Scientist: The target is a transposase family protein from Hugenholtzia roseola, possibly a single domain: MDFSLFISQMQDPRRRVGQRYPFDAMMWMIFLSIACGYESSRKMASFCKAQEDLFVRHFKLKHGVPSHVTFHSLLFHLNSHLFCDAF

The starting binder is a nanobody, numbered sequentially along its chain: QVQLVESGGGLVQAGGSLRLSCAVSGRAFRNDIMGWFRQAPGKEREFVATIVFNNDYTLYADSVKGRFTISRDTAKNMVFLQMNSLKIEDTALYYCAVARYSPSQSAGHLAFKIYWGQGTQVTVSS

Backbone model:
Amino acid sequence: MDFSLFISQMQDPRRRVGQRYPFDAMMWMIFLSIACGYESSRKMASFCKAQEDLFVRHFKLKHGVPSHVTFHSLLFHLNSHLFCDAF
Amino acid sequence: QVQLVESGGGLVQAGGSLRLSCAVSGRAFRNDIMGWFRQAPGKEREFVATIVFNNDYTLYADSVKGRFTISRDTAKNMVFLQMNSLKIEDTALYYCAVARYSPSQSAGHLAFKIYWGQGTQVTVSS
Repeated sequence: MDFSLFISQMQDPRRRVGQRYPFDAMMWMIFLSIACGYESSRKMASFCKAQEDLFVRHFKLKHGVPSHVTFHSLLFHLNSHLFCDAF
Repeated sequence: QVQLVESGGGLVQAGGSLRLSCAVSGRAFRNDIMGWFRQAPGKEREFVATIVFNNDYTLYADSVKGRFTISRDTAKNMVFLQMNSLKIEDTALYYCAVARYSPSQSAGHLAFKIYWGQGTQVTVSS
């Protein structure tokens, strides 16, 4: 799981207790969404929902794919500039 | 500075095979995520396959799983996409991309950046 070394250079801004989604899975889903032109939290949620079986299976997600609120919350804490530089 | 150059596209009959190559200029870092994306006319770009450059951790779109294989040659800074059992719906412009962590706390930029190649056309005919 060498993807974790890439993510270890980024601080997870979420609270440690109560996190539903692994940080590395969230960042991977955000990356794929942005790369495919799905650049808002609502579009990211739609992108992941359309491929829910893939992401649930691959990342072993216990709660399905993240909602737009979940993406919005993480992106808010990561700094809104993430979207600007992806363009 | 990262530049990506795709090659290996072309015209092929359905059921055929193609191998795409992506040469990455500059140093590839071991934690780079590399991948192939495609866009057909009138459709949105979709991911095809991704790989962490330094190991075998891969993710494939369901539409290509079992038919396409992503691989890399770390010595040559290259990523490949072997495409077998090609279908007409695989017709698209195929892009190589690299996601790289690039912290810039003073500028407020993204924690990572995505670098794109120019694309290579794959056309599958009946």

What does the site look like?

Colleague: It is mostly helical and hydrophobic. Target Trp28 and Phe31 meet the nanobody's CDR loops, while target Leu32, Ala35 and Leu54 meet its framework. Binder Glu44 hydrogen-bonds to target Tyr38, and binder Asp62 forms a salt bridge with target Arg57. These structures, and each mutation's effect on binding, are computed rather than measured.

Scientist: What does N31Y do in CDR1?

Colleague: It is predicted to weaken binding greatly. Binder Asn31 rests against target Phe6, whereas the mutant cannot be placed reliably. The aromatic ring may be too bulky here.

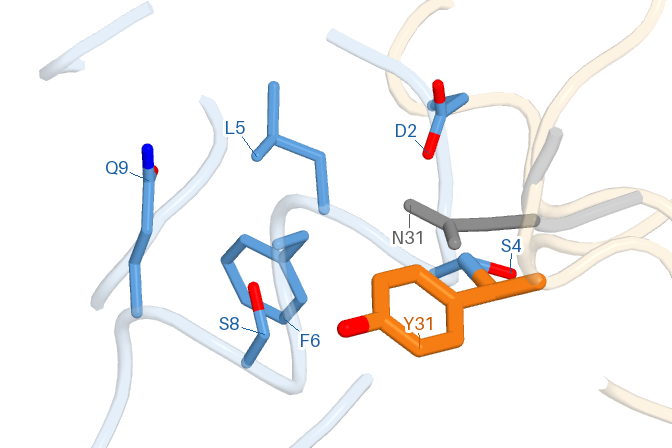
N31Y near target Phe6 and Gln9, with the old side chain gray, the new one orange and target residues blue. In every panel, a dashed line is a polar contact in that particular model; the text follows the consensus of the predictions, so the two can differ.

Scientist: And Y57L, in CDR2?

Colleague: Predicted affinity is about unchanged, so the template stays. Tyr57 contacts target Trp28 and hydrogen-bonds to target His58. Leucine gives up that bond and meets target Phe55 and His58 in a shifted pose, where gains and losses may cancel.

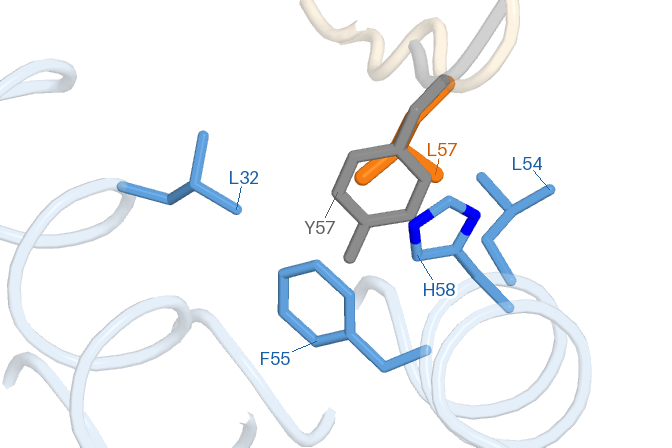
Y57L near target Phe55 and His58, with the old binder overlaid on the new pose.

Scientist: What about L59F+F112I, in CDR2 and CDR3?

Colleague: That is a predicted loss. Phe59 picks up target Leu32 and Phe55 but leaves Trp28. Ile112 only grazes target Phe31, where phenylalanine lay against both Phe6 and Phe31. Either mutation could be responsible.

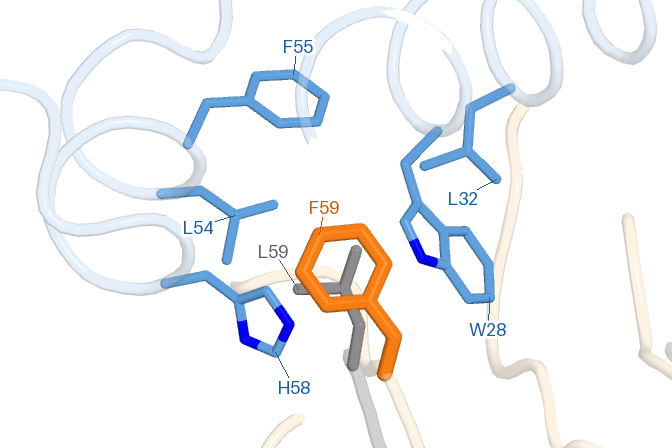
L59F among target Trp28, Leu32, Leu54, Phe55 and His58.

Scientist: How does I114S fare in CDR3?

Colleague: Predicted affinity decreases sharply. Ile114 covers target Phe31 and Ala35, and with serine no dependable complex emerges. A small polar group probably suits that greasy patch poorly.

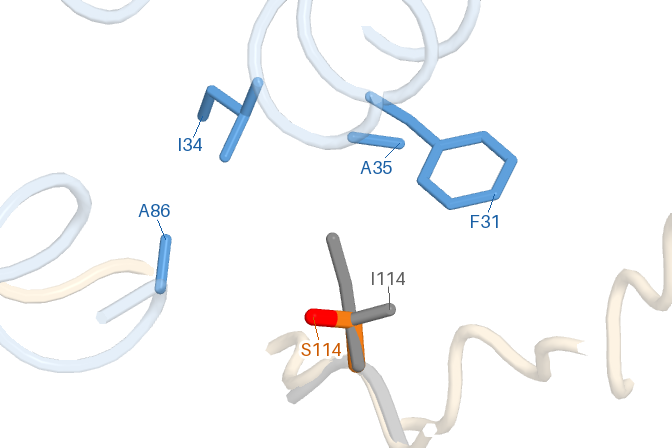
I114S overlaid on the earlier pose, near target Phe31 and Ala35.

Scientist: And A99V, in the same loop?

Colleague: It is predicted to weaken binding. Both side chains touch target Phe31, but with valine, binder Val52 loses target Phe3 and binder Leu59 loses target Trp28. The added bulk may disturb packing elsewhere.

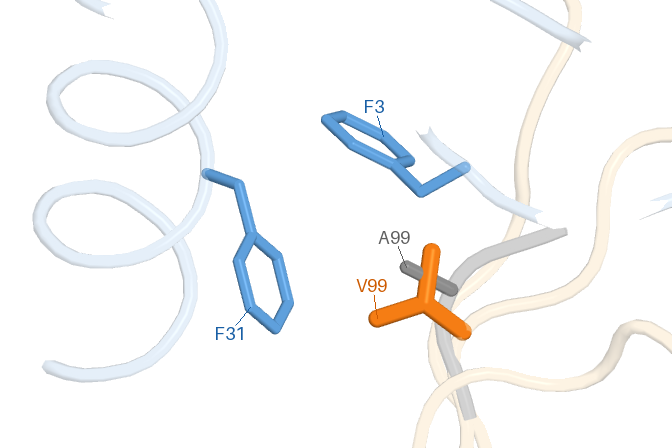
A99V with target Phe3 and Phe31.

Scientist: What happens with L110V+I114V, both in CDR3?

Colleague: There is a large predicted loss, with no trustworthy pose. Leu110 has no stable target contact, while Ile114 lies on target Phe31 and Ala35. Shortening the latter might cost packing, but the two effects cannot be separated.

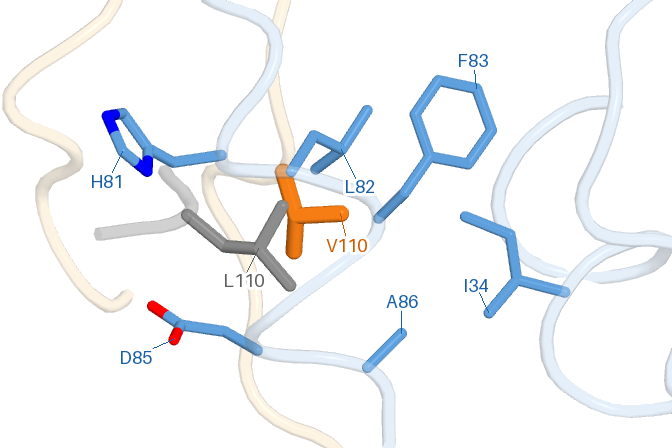
L110V overlaid on the earlier pose, near target Ile34 and Leu82.

Scientist: What does L59P do?

Colleague: It is predicted to weaken binding severely. Leu59 sits among target Trp28, Leu54 and His58, and the mutant's placement is uncertain. Proline has less reach and no backbone NH, so it may spoil both packing and the local strand.

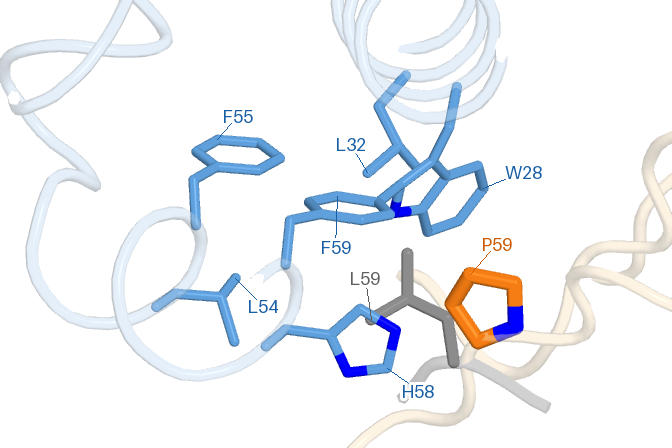
L59P near target Trp28, Leu54 and His58.

Scientist: And L59I+L110Q?

Colleague: Predicted affinity decreases steeply, and no reliable pose remains. Isoleucine branches nearer the backbone and may fit Leu59's niche badly, though the polar glutamine in CDR3 could also contribute.

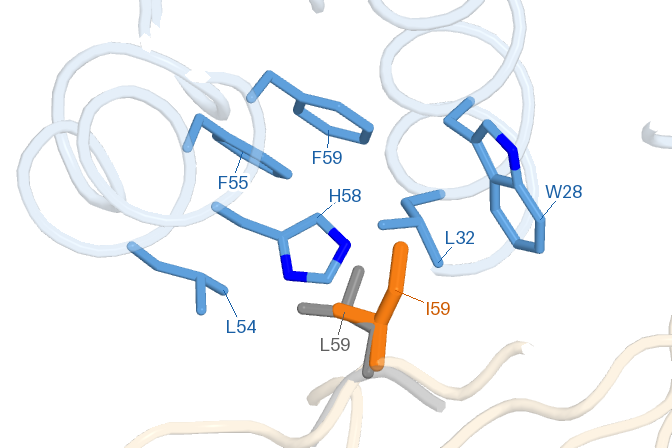
L59I near target Trp28, Leu54 and His58.

Scientist: How about V52F+T58G in CDR2?

Colleague: This mutant shows a large predicted loss and cannot be positioned with confidence. Binder Val52 contacts target Asp2, Phe3 and Trp28, while binder Thr58 just brushes target His58. Phenylalanine might crowd the site, but the glycine confounds that reading.

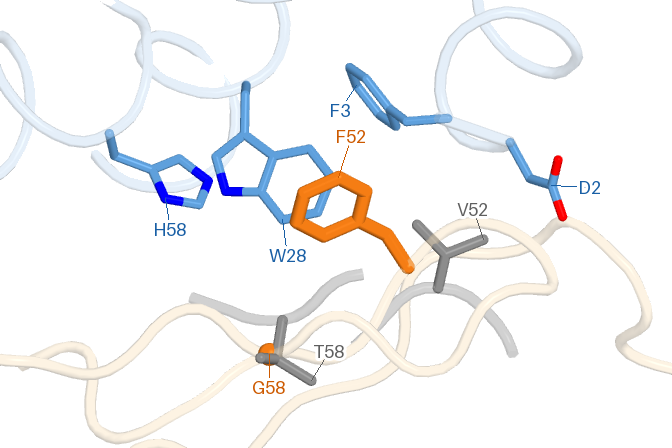
V52F+T58G overlaid on the earlier pose, with target Asp2, Phe3, Trp28 and His58.

Scientist: What does T58G do alone?

Colleague: It too is predicted to weaken binding greatly, again without a dependable pose, so V52F need not explain the pair's result. Threonine's faint contact hardly accounts for this. Glycine may loosen the backbone that positions binder Tyr57 and Leu59.

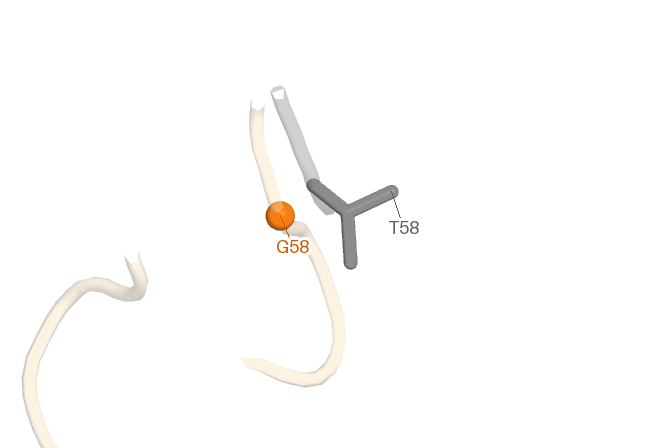
T58G, with no target residue near enough to draw.

Scientist: And N31A+L110N?

Colleague: Predicted affinity decreases. Ala31 loses asparagine's contact with target Phe6, position 110 still has no steady partner, and the pose shifts. Neither mutation is isolated here.

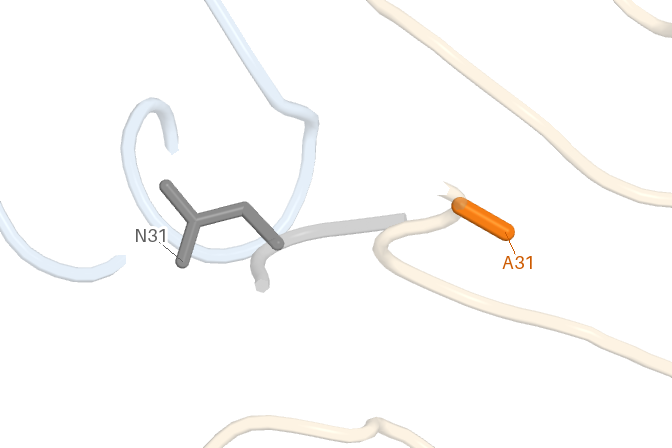
N31A, with the old binder overlaid on the new pose and no target residue close enough to show.

Scientist: What about N31I?

Colleague: It gives a predicted loss. Isoleucine also lets go of target Phe6, and as the pose moves, binder Ile33 leaves target Phe3. Extra hydrophobicity seems to find nothing to bury against here.

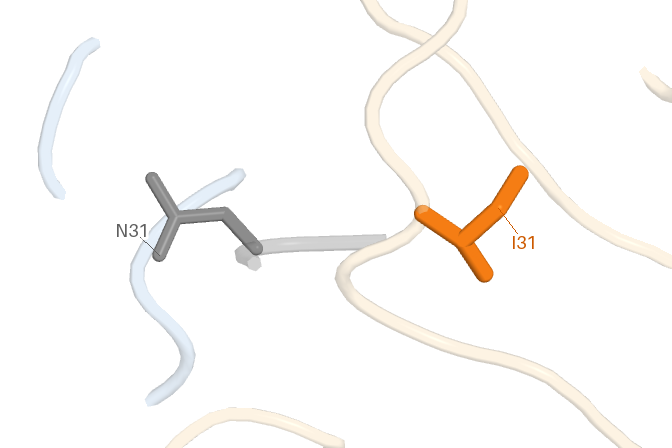
N31I, with the old binder overlaid on the new pose and no target residue within drawing range.

Scientist: How does N55S+Y101D fare, across CDR2 and CDR3?

Colleague: The pair is predicted to weaken binding. Ser55 lacks asparagine's hydrogen bond to target Asp2. Asp101 still touches target Phe6, but sets a charge where an aromatic ring was. Either could be costly.

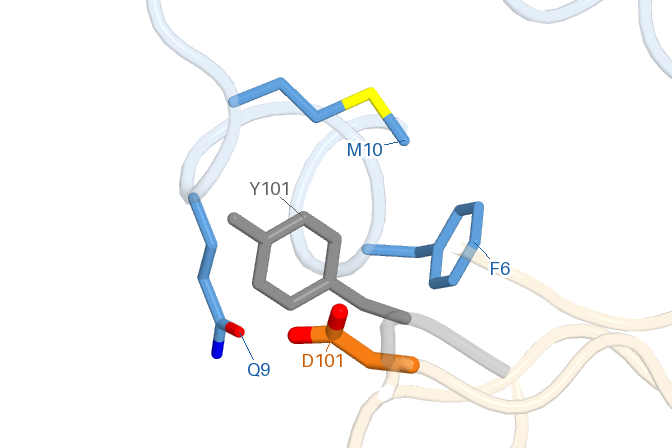
Y101D with target Phe6, Gln9 and Met10.

Scientist: And H109G+L110I, in CDR3?

Colleague: That is a predicted gain, and this mutant becomes the template. Neither old residue holds a steady contact, but Ile110 now lies against target Met10, Phe23 and Met27, while Gly109 skims target Asn79. Binder Thr50 also gains a hydrogen bond to target Trp28. Glycine may let the loop turn isoleucine toward this hydrophobic patch, though the credit belongs to the pair.

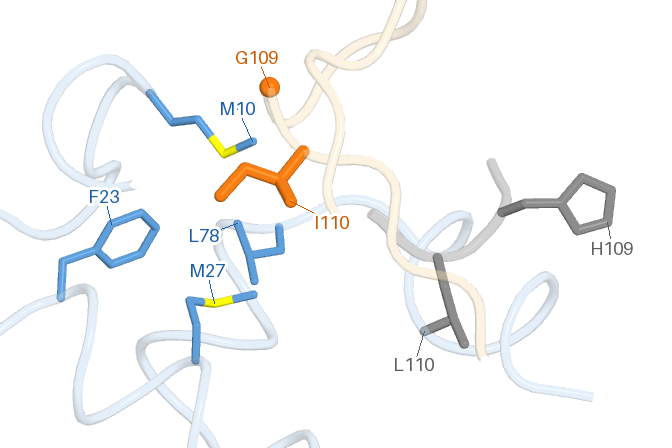
H109G+L110I near target Met10, Phe23, Met27 and Leu78, with the old binder overlaid on the new pose.

Scientist: What does N31K do on that template?

Colleague: Predicted binding stays roughly level, and the mutation is not kept. Asparagine's contact with target Phe6 gives way to light touches on Phe6 and Gln9. Set beside tyrosine and isoleucine, this suggests polar side chains are better tolerated, although the templates differ.

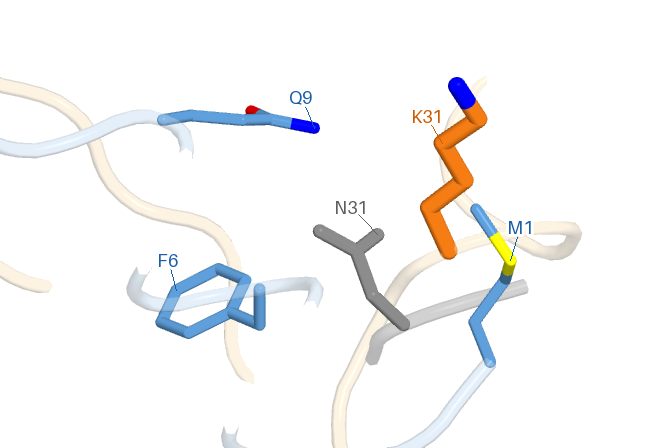
N31K with target Met1, Phe6 and Gln9.

Scientist: And I33N, in CDR1?

Colleague: Predicted affinity decreases greatly. Asparagine meets the same target rings as isoleucine, Phe3, Trp28 and Phe31, but burying an amide among them probably costs hydration without repaying it. Binder Thr50 also loses its hydrogen bond to target Trp28.

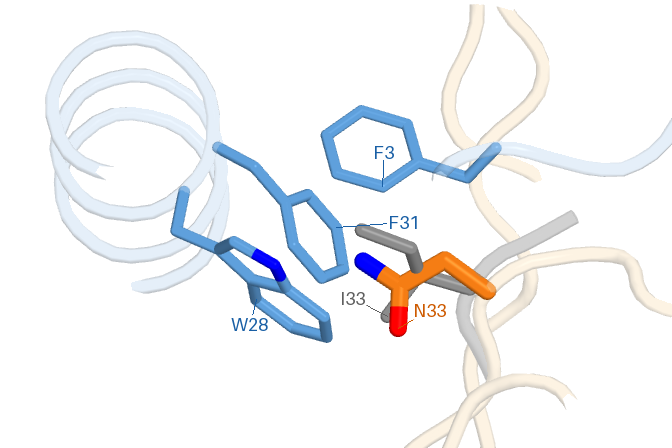
I33N among target Phe3, Trp28 and Phe31.

Scientist: What happens with Y57D?

Colleague: It is predicted to strengthen binding greatly, and it joins the template. Asp57 keeps target Trp28 but releases His58. The pose shifts, bringing binder Leu59 onto target Phe55, and binder Tyr101 onto target Phe23 with a hydrogen bond to target Asp24. Leucine also dropped the His58 hydrogen bond, with no predicted gain, so the benefit probably comes from this particular repositioning.

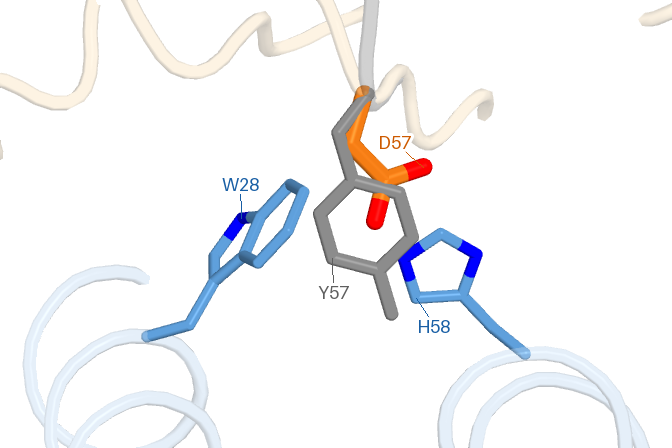
Y57D near target Trp28 and His58, with the old binder overlaid on the new pose.

Scientist: And I33L+D57Y?

Colleague: The result is a large predicted loss. Tyr57 regains target His58, Leu33 adds target Phe3 to isoleucine's Trp28 and Phe31, and the recently gained contacts of binder Leu59 and Tyr101 disappear. Restoring tyrosine could explain this alone, so leucine's effect is unresolved.

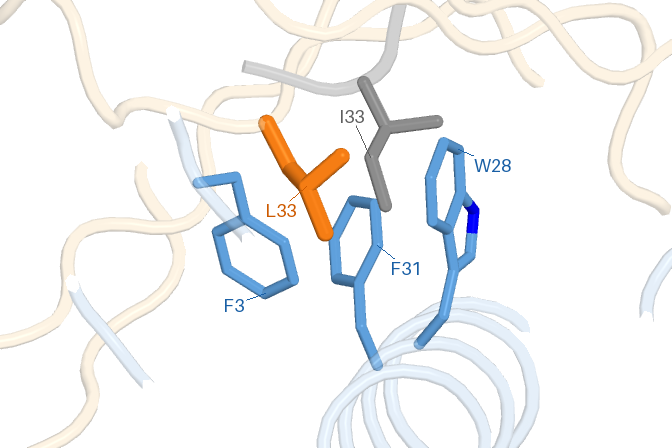
I33L among target Phe3, Trp28 and Phe31.

Scientist: Which design is best overall?

Colleague: The one carrying Y57D+H109G+L110I, a large predicted gain over the start: QVQLVESGGGLVQAGGSLRLSCAVSGRAFRNDIMGWFRQAPGKEREFVATIVFNNDDTLYADSVKGRFTISRDTAKNMVFLQMNSLKIEDTALYYCAVARYSPSQSAGGIAFKIYWGQGTQVTVSS

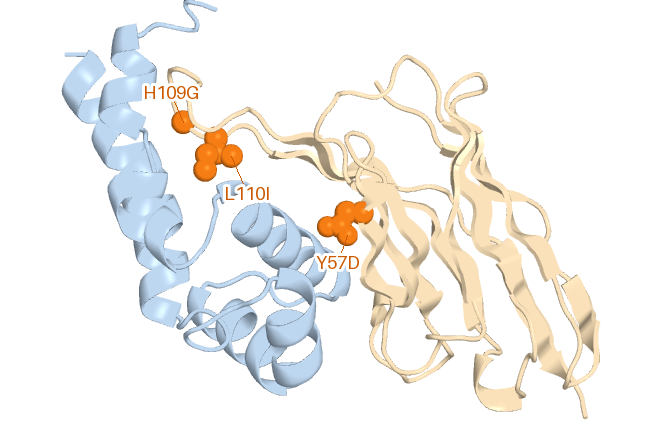
The final complex, with the target pale blue, the binder pale orange and the side chains changed by Y57D+H109G+L110I as orange spheres.

Scientist: So what does this target want from a binder?

Colleague: The predictions favor hydrophobic cover for target Trp28, Phe31 and their neighbors. On the binder, that means aliphatic Ile33, Leu59 and Ile114, small Ala99, and aromatic Phe37, Phe47 and Phe112, with polar links from Glu44, Thr50 and Asp62. They also favor Gly109 with Ile110, reaching target Phe23 and Leu78, and aspartate at binder position 57, with Tyr101 engaging target Phe23 and Asp24.

They disfavor polar replacements like asparagine at binder position 33 or serine at 114, large hydrophobic residues at 31, extra bulk at 99, glycine at 58 and proline at 59.